The binder covered a largely helical surface of the damage-inducible protein DinB from Burkholderiales, where nonpolar and aromatic side chains lay among polar and charged ones. The binder itself was a helical minibinder of 87 residues.

Target sequence: MTAASPFSSLFKYQAWANDAFLQALDTLHASDERHTAIRIMNHCHVVNLMFKGHLSGVPHGFSANNTLDTPTPQDLRTAMASVDSWYLNYAATVTATELAEPITFVFSDGDSGCMTREEMLLHVATHGTYHRGEVGRVLKQIKVAPPWDTFAVHLHQADPSRRLRA

Starting binder sequence: SDLSDEEQAEILEKAYGELYEKIQKAHEKFYDAVFDIVQNAPPEKYDELFAEAAEKLVKERDKIYAENDKATADVTNPELIEKYMMR

Predicted starting complex, target first:
Amino acid sequence: MTAASPFSSLFKYQAWANDAFLQALDTLHASDERHTAIRIMNHCHVVNLMFKGHLSGVPHGFSANNTLDTPTPQDLRTAMASVDSWYLNYAATVTATELAEPITFVFSDGDSGCMTREEMLLHVATHGTYHRGEVGRVLKQIKVAPPWDTFAVHLHQADPSRRLRA
Amino acid sequence: SDLSDEEQAEILEKAYGELYEKIQKAHEKFYDAVFDIVQNAPPEKYDELFAEAAEKLVKERDKIYAENDKATADVTNPELIEKYMMR
Repeated sequence: MTAASPFSSLFKYQAWANDAFLQALDTLHASDERHTAIRIMNHCHVVNLMFKGHLSGVPHGFSANNTLDTPTPQDLRTAMASVDSWYLNYAATVTATELAEPITFVFSDGDSGCMTREEMLLHVATHGTYHRGEVGRVLKQIKVAPPWDTFAVHLHQADPSRRLRA
Repeated sequence: SDLSDEEQAEILEKAYGELYEKIQKAHEKFYDAVFDIVQNAPPEKYDELFAEAAEKLVKERDKIYAENDKATADVTNPELIEKYMMR
């Protein structure tokens, strides 16, 4: 049985949203607001990689929660899509027993932490949701409509059979 | 006309404290709805109901950010603004 879990829905939304926001940023002329938005999205990417490392038992290699370099929106879009695909597959395959498993890890500032796999997935989803809210705010400040209003349209484009279920 | 960096930081700390609290509550409502959908709705409805919950979250955040825009209207120091946005 492959019924959707909450995490499957959350990471499906995240994958769509990250892609949509980075496409929107790629279309903009250079500005301080565009730069700030890219920096925020890159911070999300770094945190997603950190928690992928924790969930995988593999060192992530970061010493800070962002990078000194700022990638292009197109490069970041490609990089985040790869990581979002990893989270989608993880959410589809992780078991309830695994979700309850506590993982010890070290934060980027050196402090120790302990979270269950479920708490890590929820943290990644909520962290991304929070910061995309900030990017949406920045886009509105420069009179660019954030892409959120298109998610329902996206679901029906990706699976047209939804129109037939009425 | 010219707020000191300290005065601007005080405005930001208060405004972002309120923003963070309201955003946390909006996110709690959203995630409660997502988990309720999984517990109570038929699986073929999950994506539709999730999209409705996400739309409600976006509308709630728009209002919260509009309030924050008003509260921080006099803050002009970009380094301070960025510090609070990257929290």

All structures, and all judgments of whether a change raised, lowered or preserved binding, were computed rather than measured.

In the starting model, the binder's first helix ran across target P6, L10, L122, T126, T129 and Y130. Its second helix rested against target W148 and F151 and formed salt bridges with target R137, K140 and R162, while its C-terminal tail reached target T36, R39 and I40. Each candidate was made from the baseline, the best design at that point, and compared with it.

## Candidate 1: P78F

Binder P78, in the third helix, had no consistent contact with the target. The P78F variant was predicted to leave the binder far better able to bind, and it became the baseline. The new ring lay against target T36, and binder E82 also gained contact and a hydrogen bond with T36, although binder N68 lost its packing against target R137. The larger, nonpolar side chain probably gave the third helix an anchor that proline could not supply.

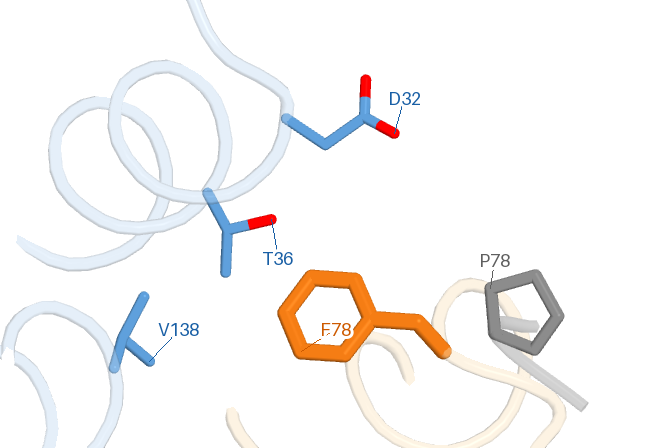
P78F is shown with target D32, T36 and V138, with the old side chain in gray, the new one in orange and target residues in blue. In every panel, a dashed line is a polar contact in that particular model; the description keeps to bonds found in a majority of the models.

## Candidate 2: L57F

Binder L57, in the second helix, only grazed target T126. The computed effect of L57F on binding was strongly detrimental, and the baseline was kept. F57 met target T129, while binder Y20 lost contact with target Y130. In this pose, the bulkier ring may have been accommodated at the expense of the first helix's fit.

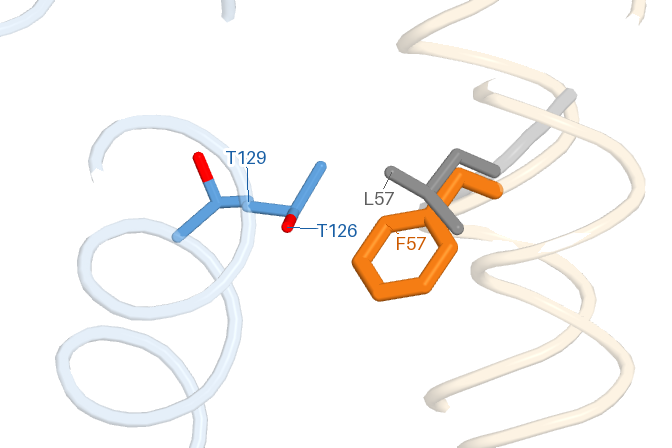
L57F is shown with target T126 and T129.

## Candidate 3: F50W

Binder F50, in the second helix, sat among target P6, L10 and F151. After F50W, the predicted affinity was lower, and the substitution was dropped. W50 retained target L10 but exchanged P6 and F151 for S9 and Y13, and binder A51 and A54 also parted from target F151. The indole was probably too large for the nonpolar site that held the phenyl ring.

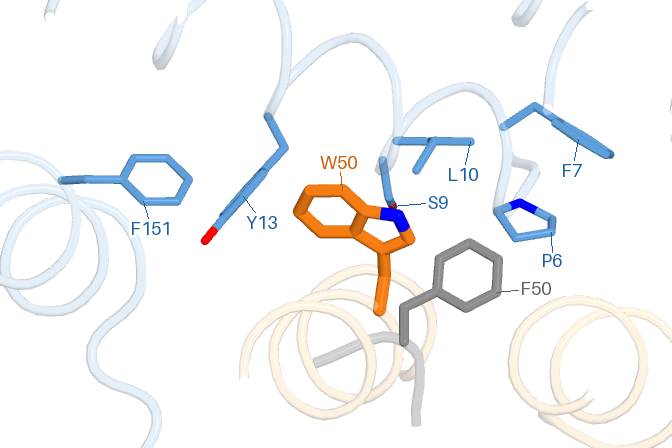
F50W is shown with target P6, F7, S9, L10, Y13 and F151.

## Candidate 4: P43V

Binder P43, early in the second helix, made no lasting target contact. In modelled binding, P43V was a large regression from the baseline and was discarded. V43 touched target A4, a gain that did not explain the result. Proline often suits the first turn of a helix, so its value here may have been structural.

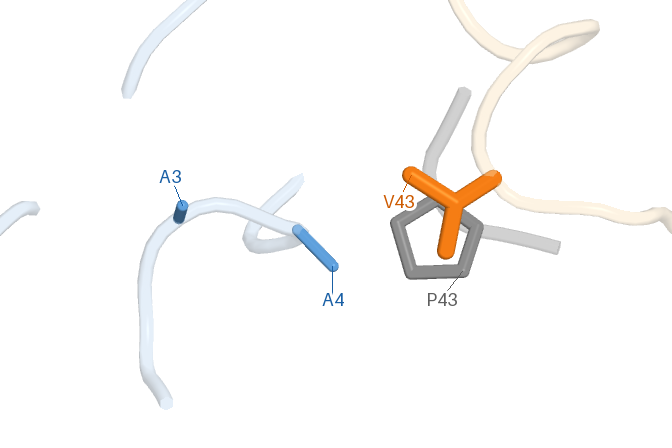
P43V is shown with target A3 and A4.

## Candidate 5: L19E

Binder L19, in the first helix, rested against target Y130. The L19E variant was expected to leave the binder about as able to bind, and the baseline stood. E19 formed a salt bridge with target R137 and the pose shifted. Binder Q24 gained a hydrogen bond to target Y130, and binder H27 and F30 met target Y130 and T129, respectively. Against this, binder Y20 left target Y130, binder F35 left target E118, and binder Y31 lost its hydrogen bond to target T126. The gains and losses apparently cancelled.

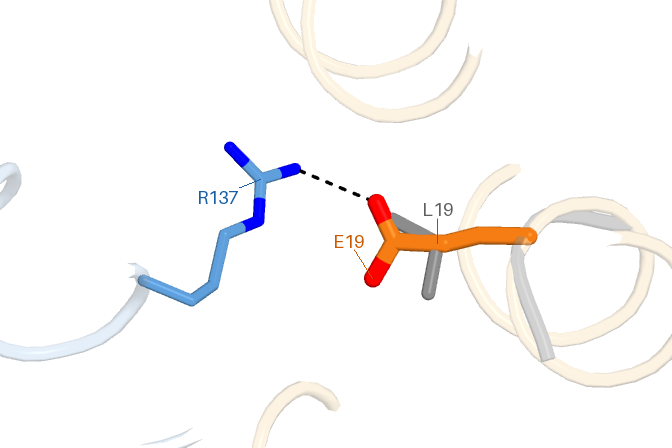
L19E is shown with target R137, with the old binder superimposed on the new pose.

## Candidate 6: A73P

Binder A73 lay in the loop between the second and third helices, without a stable target contact. The predicted effect of A73P on binding was favorable, and it joined P78F in the baseline. P73 had no stable contact either, but the pose moved. Binder H27 transferred from target T126 to T129 and Y130, and binder F30 reached target T129. Binder L19 left target Y130, and the hydrogen bond from binder Y31 to target T126 disappeared. Proline restricts the backbone and may have acted indirectly, stiffening the loop and reseating the helices.

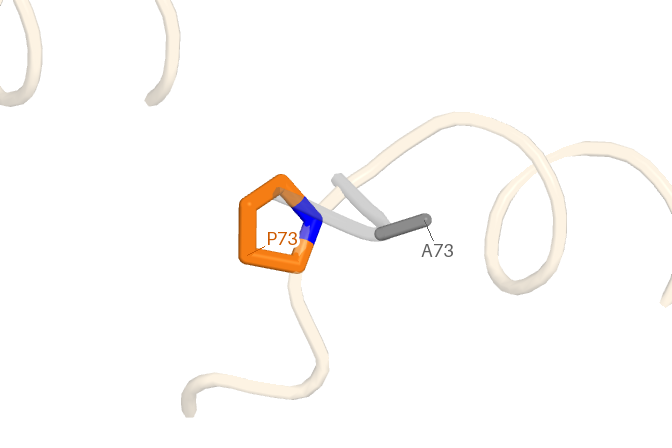
A73P is shown with the old binder superimposed on the new pose and no target residue near enough to draw.

## Candidate 7: L57F

In the baseline carrying A73P + P78F, binder L57 of the second helix brushed target T129. After L57F, the computed affinity was about the same, and the substitution was not adopted. F57 lay against target T129, while binder H27 moved from T129 to target T126, so one contact seemed simply to replace another. The contrast with candidate 2 suggested that the cost of this ring depended on how the binder was seated.

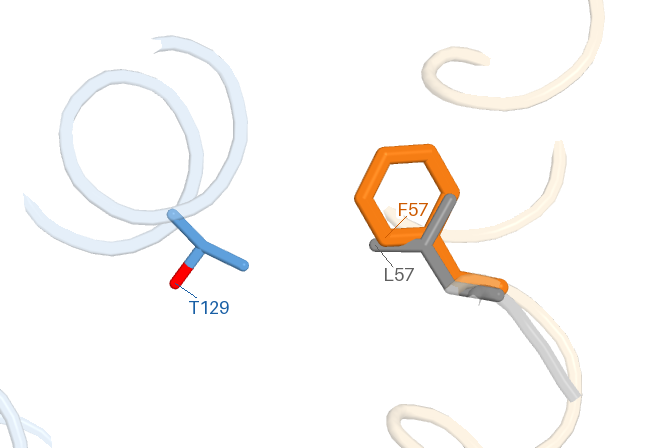
L57F is shown with target T129.

## Candidate 8: H27F

Binder H27, in the first helix, contacted target T129 and Y130. In predicted binding, H27F was an improvement on the baseline and was carried forward with A73P + P78F. F27 spanned target T126 and Y130. Elsewhere, binder D69 gained a hydrogen bond to target Q141, binder M85 met target H131, and the backbone of binder M86 formed a hydrogen bond with target H127. A nonpolar phenyl ring probably suited the threonine methyl group and tyrosine ring better than the polar imidazole had.

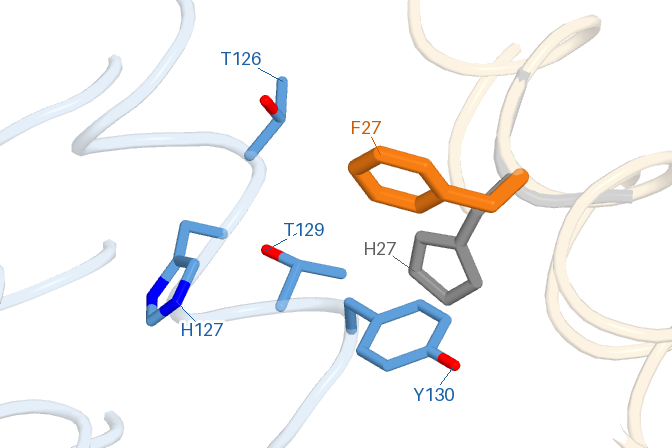
H27F is shown with target T126, H127, T129 and Y130.

## Candidate 9: I81Q

Binder I81, in the third helix, made a nonpolar contact with target I40. The I81Q variant was predicted to leave the binder less able to bind and was set aside. Q81 formed a hydrogen bond with target Q141, but binder D69 lost its own bond to that residue. The substitution thus appeared to surrender hydrophobic packing merely to swap one hydrogen bond for another.

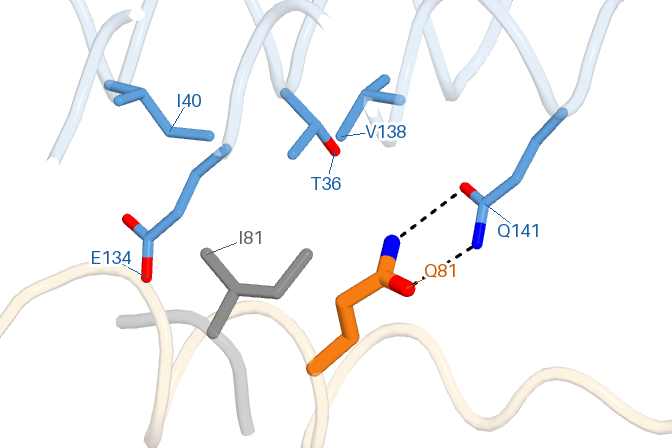
I81Q is shown with target T36, I40, E134, V138 and Q141.

## Candidate 10: F27I

Binder F27, in the first helix, bridged target T126 and Y130. The modelled effect of F27I on binding was strongly detrimental, so phenylalanine stayed. I27 reached only T126. Binder M85 and M86 gained contacts in the tail, but binder V34, V38 and Y46 lost target L10, E118 and S5, respectively. Hydrophobicity alone seemed insufficient: histidine and phenylalanine both had a flat ring that could reach target Y130, whereas the shorter, branched isoleucine did not.

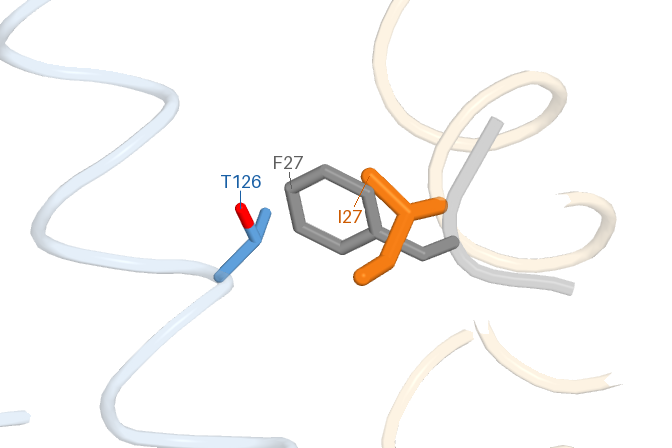
F27I is shown with target T126, with the old binder superimposed on the new pose.

## Candidate 11: A51F

Binder A51, in the second helix, fitted against target F151 and A152. After A51F, the expected affinity was much lower, and alanine was retained. F51 contacted target F151 and L155, and the pose shifted, separating binder F30, Y31 and V34 from target T129, T126 and L10, respectively. The ring probably acted as a wedge at a point of close approach, displacing the first helix.

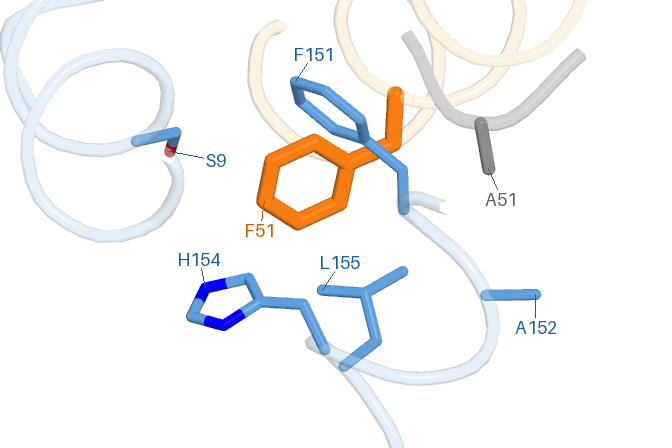
A51F is shown with target S9, F151, A152, H154 and L155.

## Candidate 12: Y84L

Binder Y84, in the third helix, had marginal contact with target Y130. In computed binding, Y84L was a regression from the baseline and was not kept. L84 held no consistent target contact. Binder M85 and M86 gained contacts, but binder D69 lost its bonds to target R137 and Q141, and binder F78 left target T36. The tyrosine may have helped to position other interface residues despite touching little of the target itself.

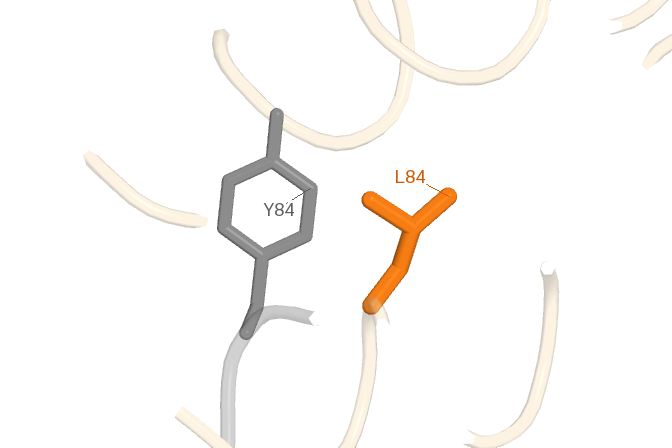
Y84L is shown with no target residue near enough to draw.

## Candidate 13: Q39V

Binder Q39, late in the first helix, formed a hydrogen bond with target E118. The Q39V variant was predicted to leave the binder far less able to bind and was rejected. It could not be placed reliably on the target, so its contacts were unknown. Valine has no side-chain hydrogen-bond donor and favors helices less than glutamine does, and either property might have contributed.

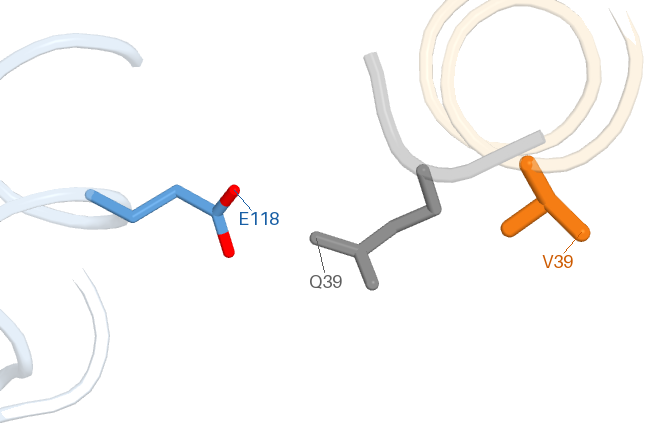
Q39V is shown with target E118, with the variant superimposed on the earlier design's pose.

## Candidate 14: Y31A

Binder Y31, in the first helix, lay across target L122 and T126. The computed effect of Y31A on binding was detrimental, and the baseline was unchanged. A31 kept only T126. Binder T76 replaced binder D69 as the hydrogen-bond partner of target Q141, and binder M85 and M86 lost packing against target H131 and H127, respectively. A methyl group was probably too small to cover the same surface.

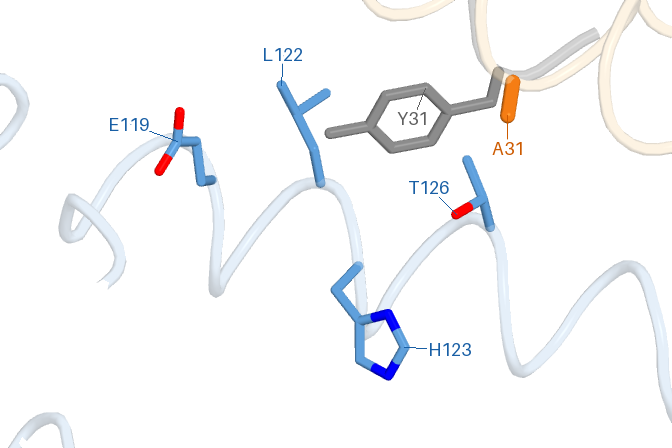
Y31A is shown with target E119, L122, H123 and T126.

## Candidate 15: Y31F

Y31F removed only the hydroxyl from binder Y31, which contacted target L122 and T126. After this substitution, the predicted affinity was lower, and tyrosine was kept. F31 retained L122 alone, and binder D69 lost its hydrogen bond to target Q141. Together with Y31A, this suggested that the whole tyrosine was needed to span both target residues, although the hydroxyl showed no hydrogen bond to the target in the baseline.

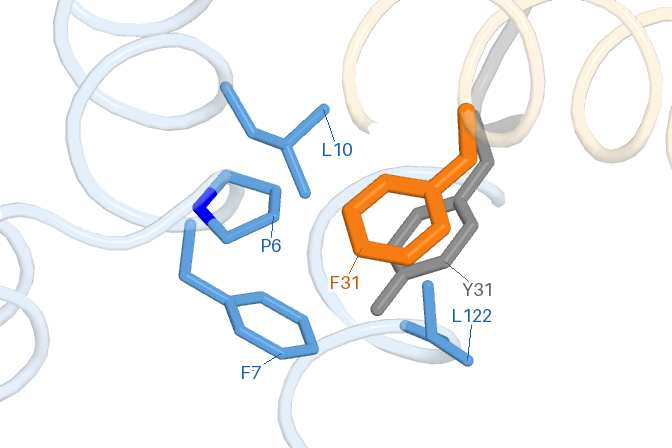
Y31F is shown with target P6, F7, L10 and L122, with the old binder superimposed on the new pose.

## Candidate 16: A54V

Binder A54, in the second helix, lightly touched target F151. In modelled binding, A54V represented essentially no change from the baseline and was not carried forward. V54 lay against target T150 and F151. There appeared to be room for a slightly larger side chain, but the added contact brought no clear benefit.

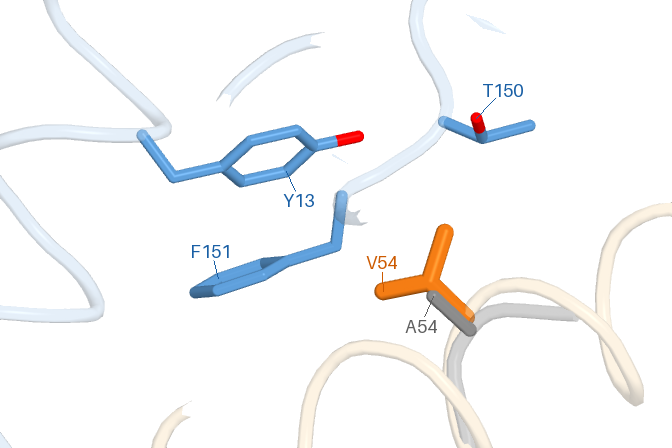
A54V is shown with target Y13, T150 and F151.

## Final design and target preferences

The best design was candidate 8, carrying H27F + A73P + P78F. It was predicted to bind far better than the starting design, and its interface was modelled with confidence.

Final binder sequence: SDLSDEEQAEILEKAYGELYEKIQKAFEKFYDAVFDIVQNAPPEKYDELFAEAAEKLVKERDKIYAENDKATPDVTNFELIEKYMMR

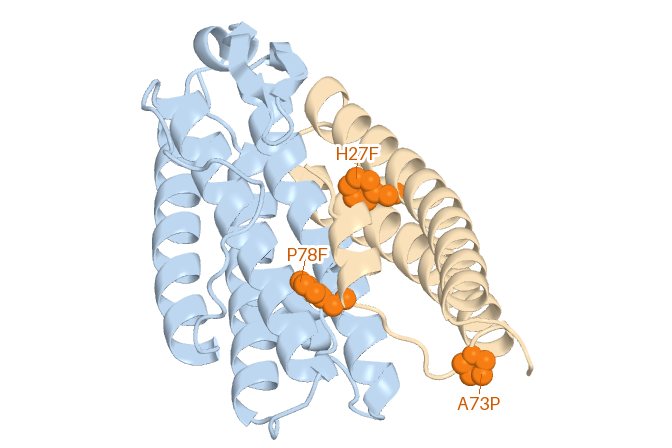
The final complex is shown with the target in pale blue, the binder in pale orange and the side chains that differ from the start as orange spheres.

The predictions favored an interface built on closely fitted aromatic side chains. On the binder's first helix, these were phenylalanine at 27 against target T126 and Y130, and tyrosine at 31 across target L122 and T126. On the second, they favored phenylalanine at 50 among target P6, L10 and F151, with a small neighbor at 51, while 54 accepted alanine or valine. The third helix fared best with phenylalanine at 78 against target T36 and R39, nonpolar isoleucine at 81 against target I40, and tyrosine at 84. Prolines were preferred at binder positions 43 and 73, probably for their effect on the backbone.

Polar contacts flanked this core. Binder Q39 paired with target E118, and binder D69 with target R137 and Q141. Binder D47 formed a salt bridge with target R162, and the binder's tail engaged target H43, H123, H127, H131, D109 and D111. Of these, only Q39 was tested directly.

The predictions argued against enlarging binder positions 50 and 51, trimming the aromatic side chains at 27, 31 and 84, making 81 polar or placing valine at 39. Phenylalanine at 57 was neutral at best. Overall, they favored side chains that added nonpolar contact while leaving the rest of the binder well seated.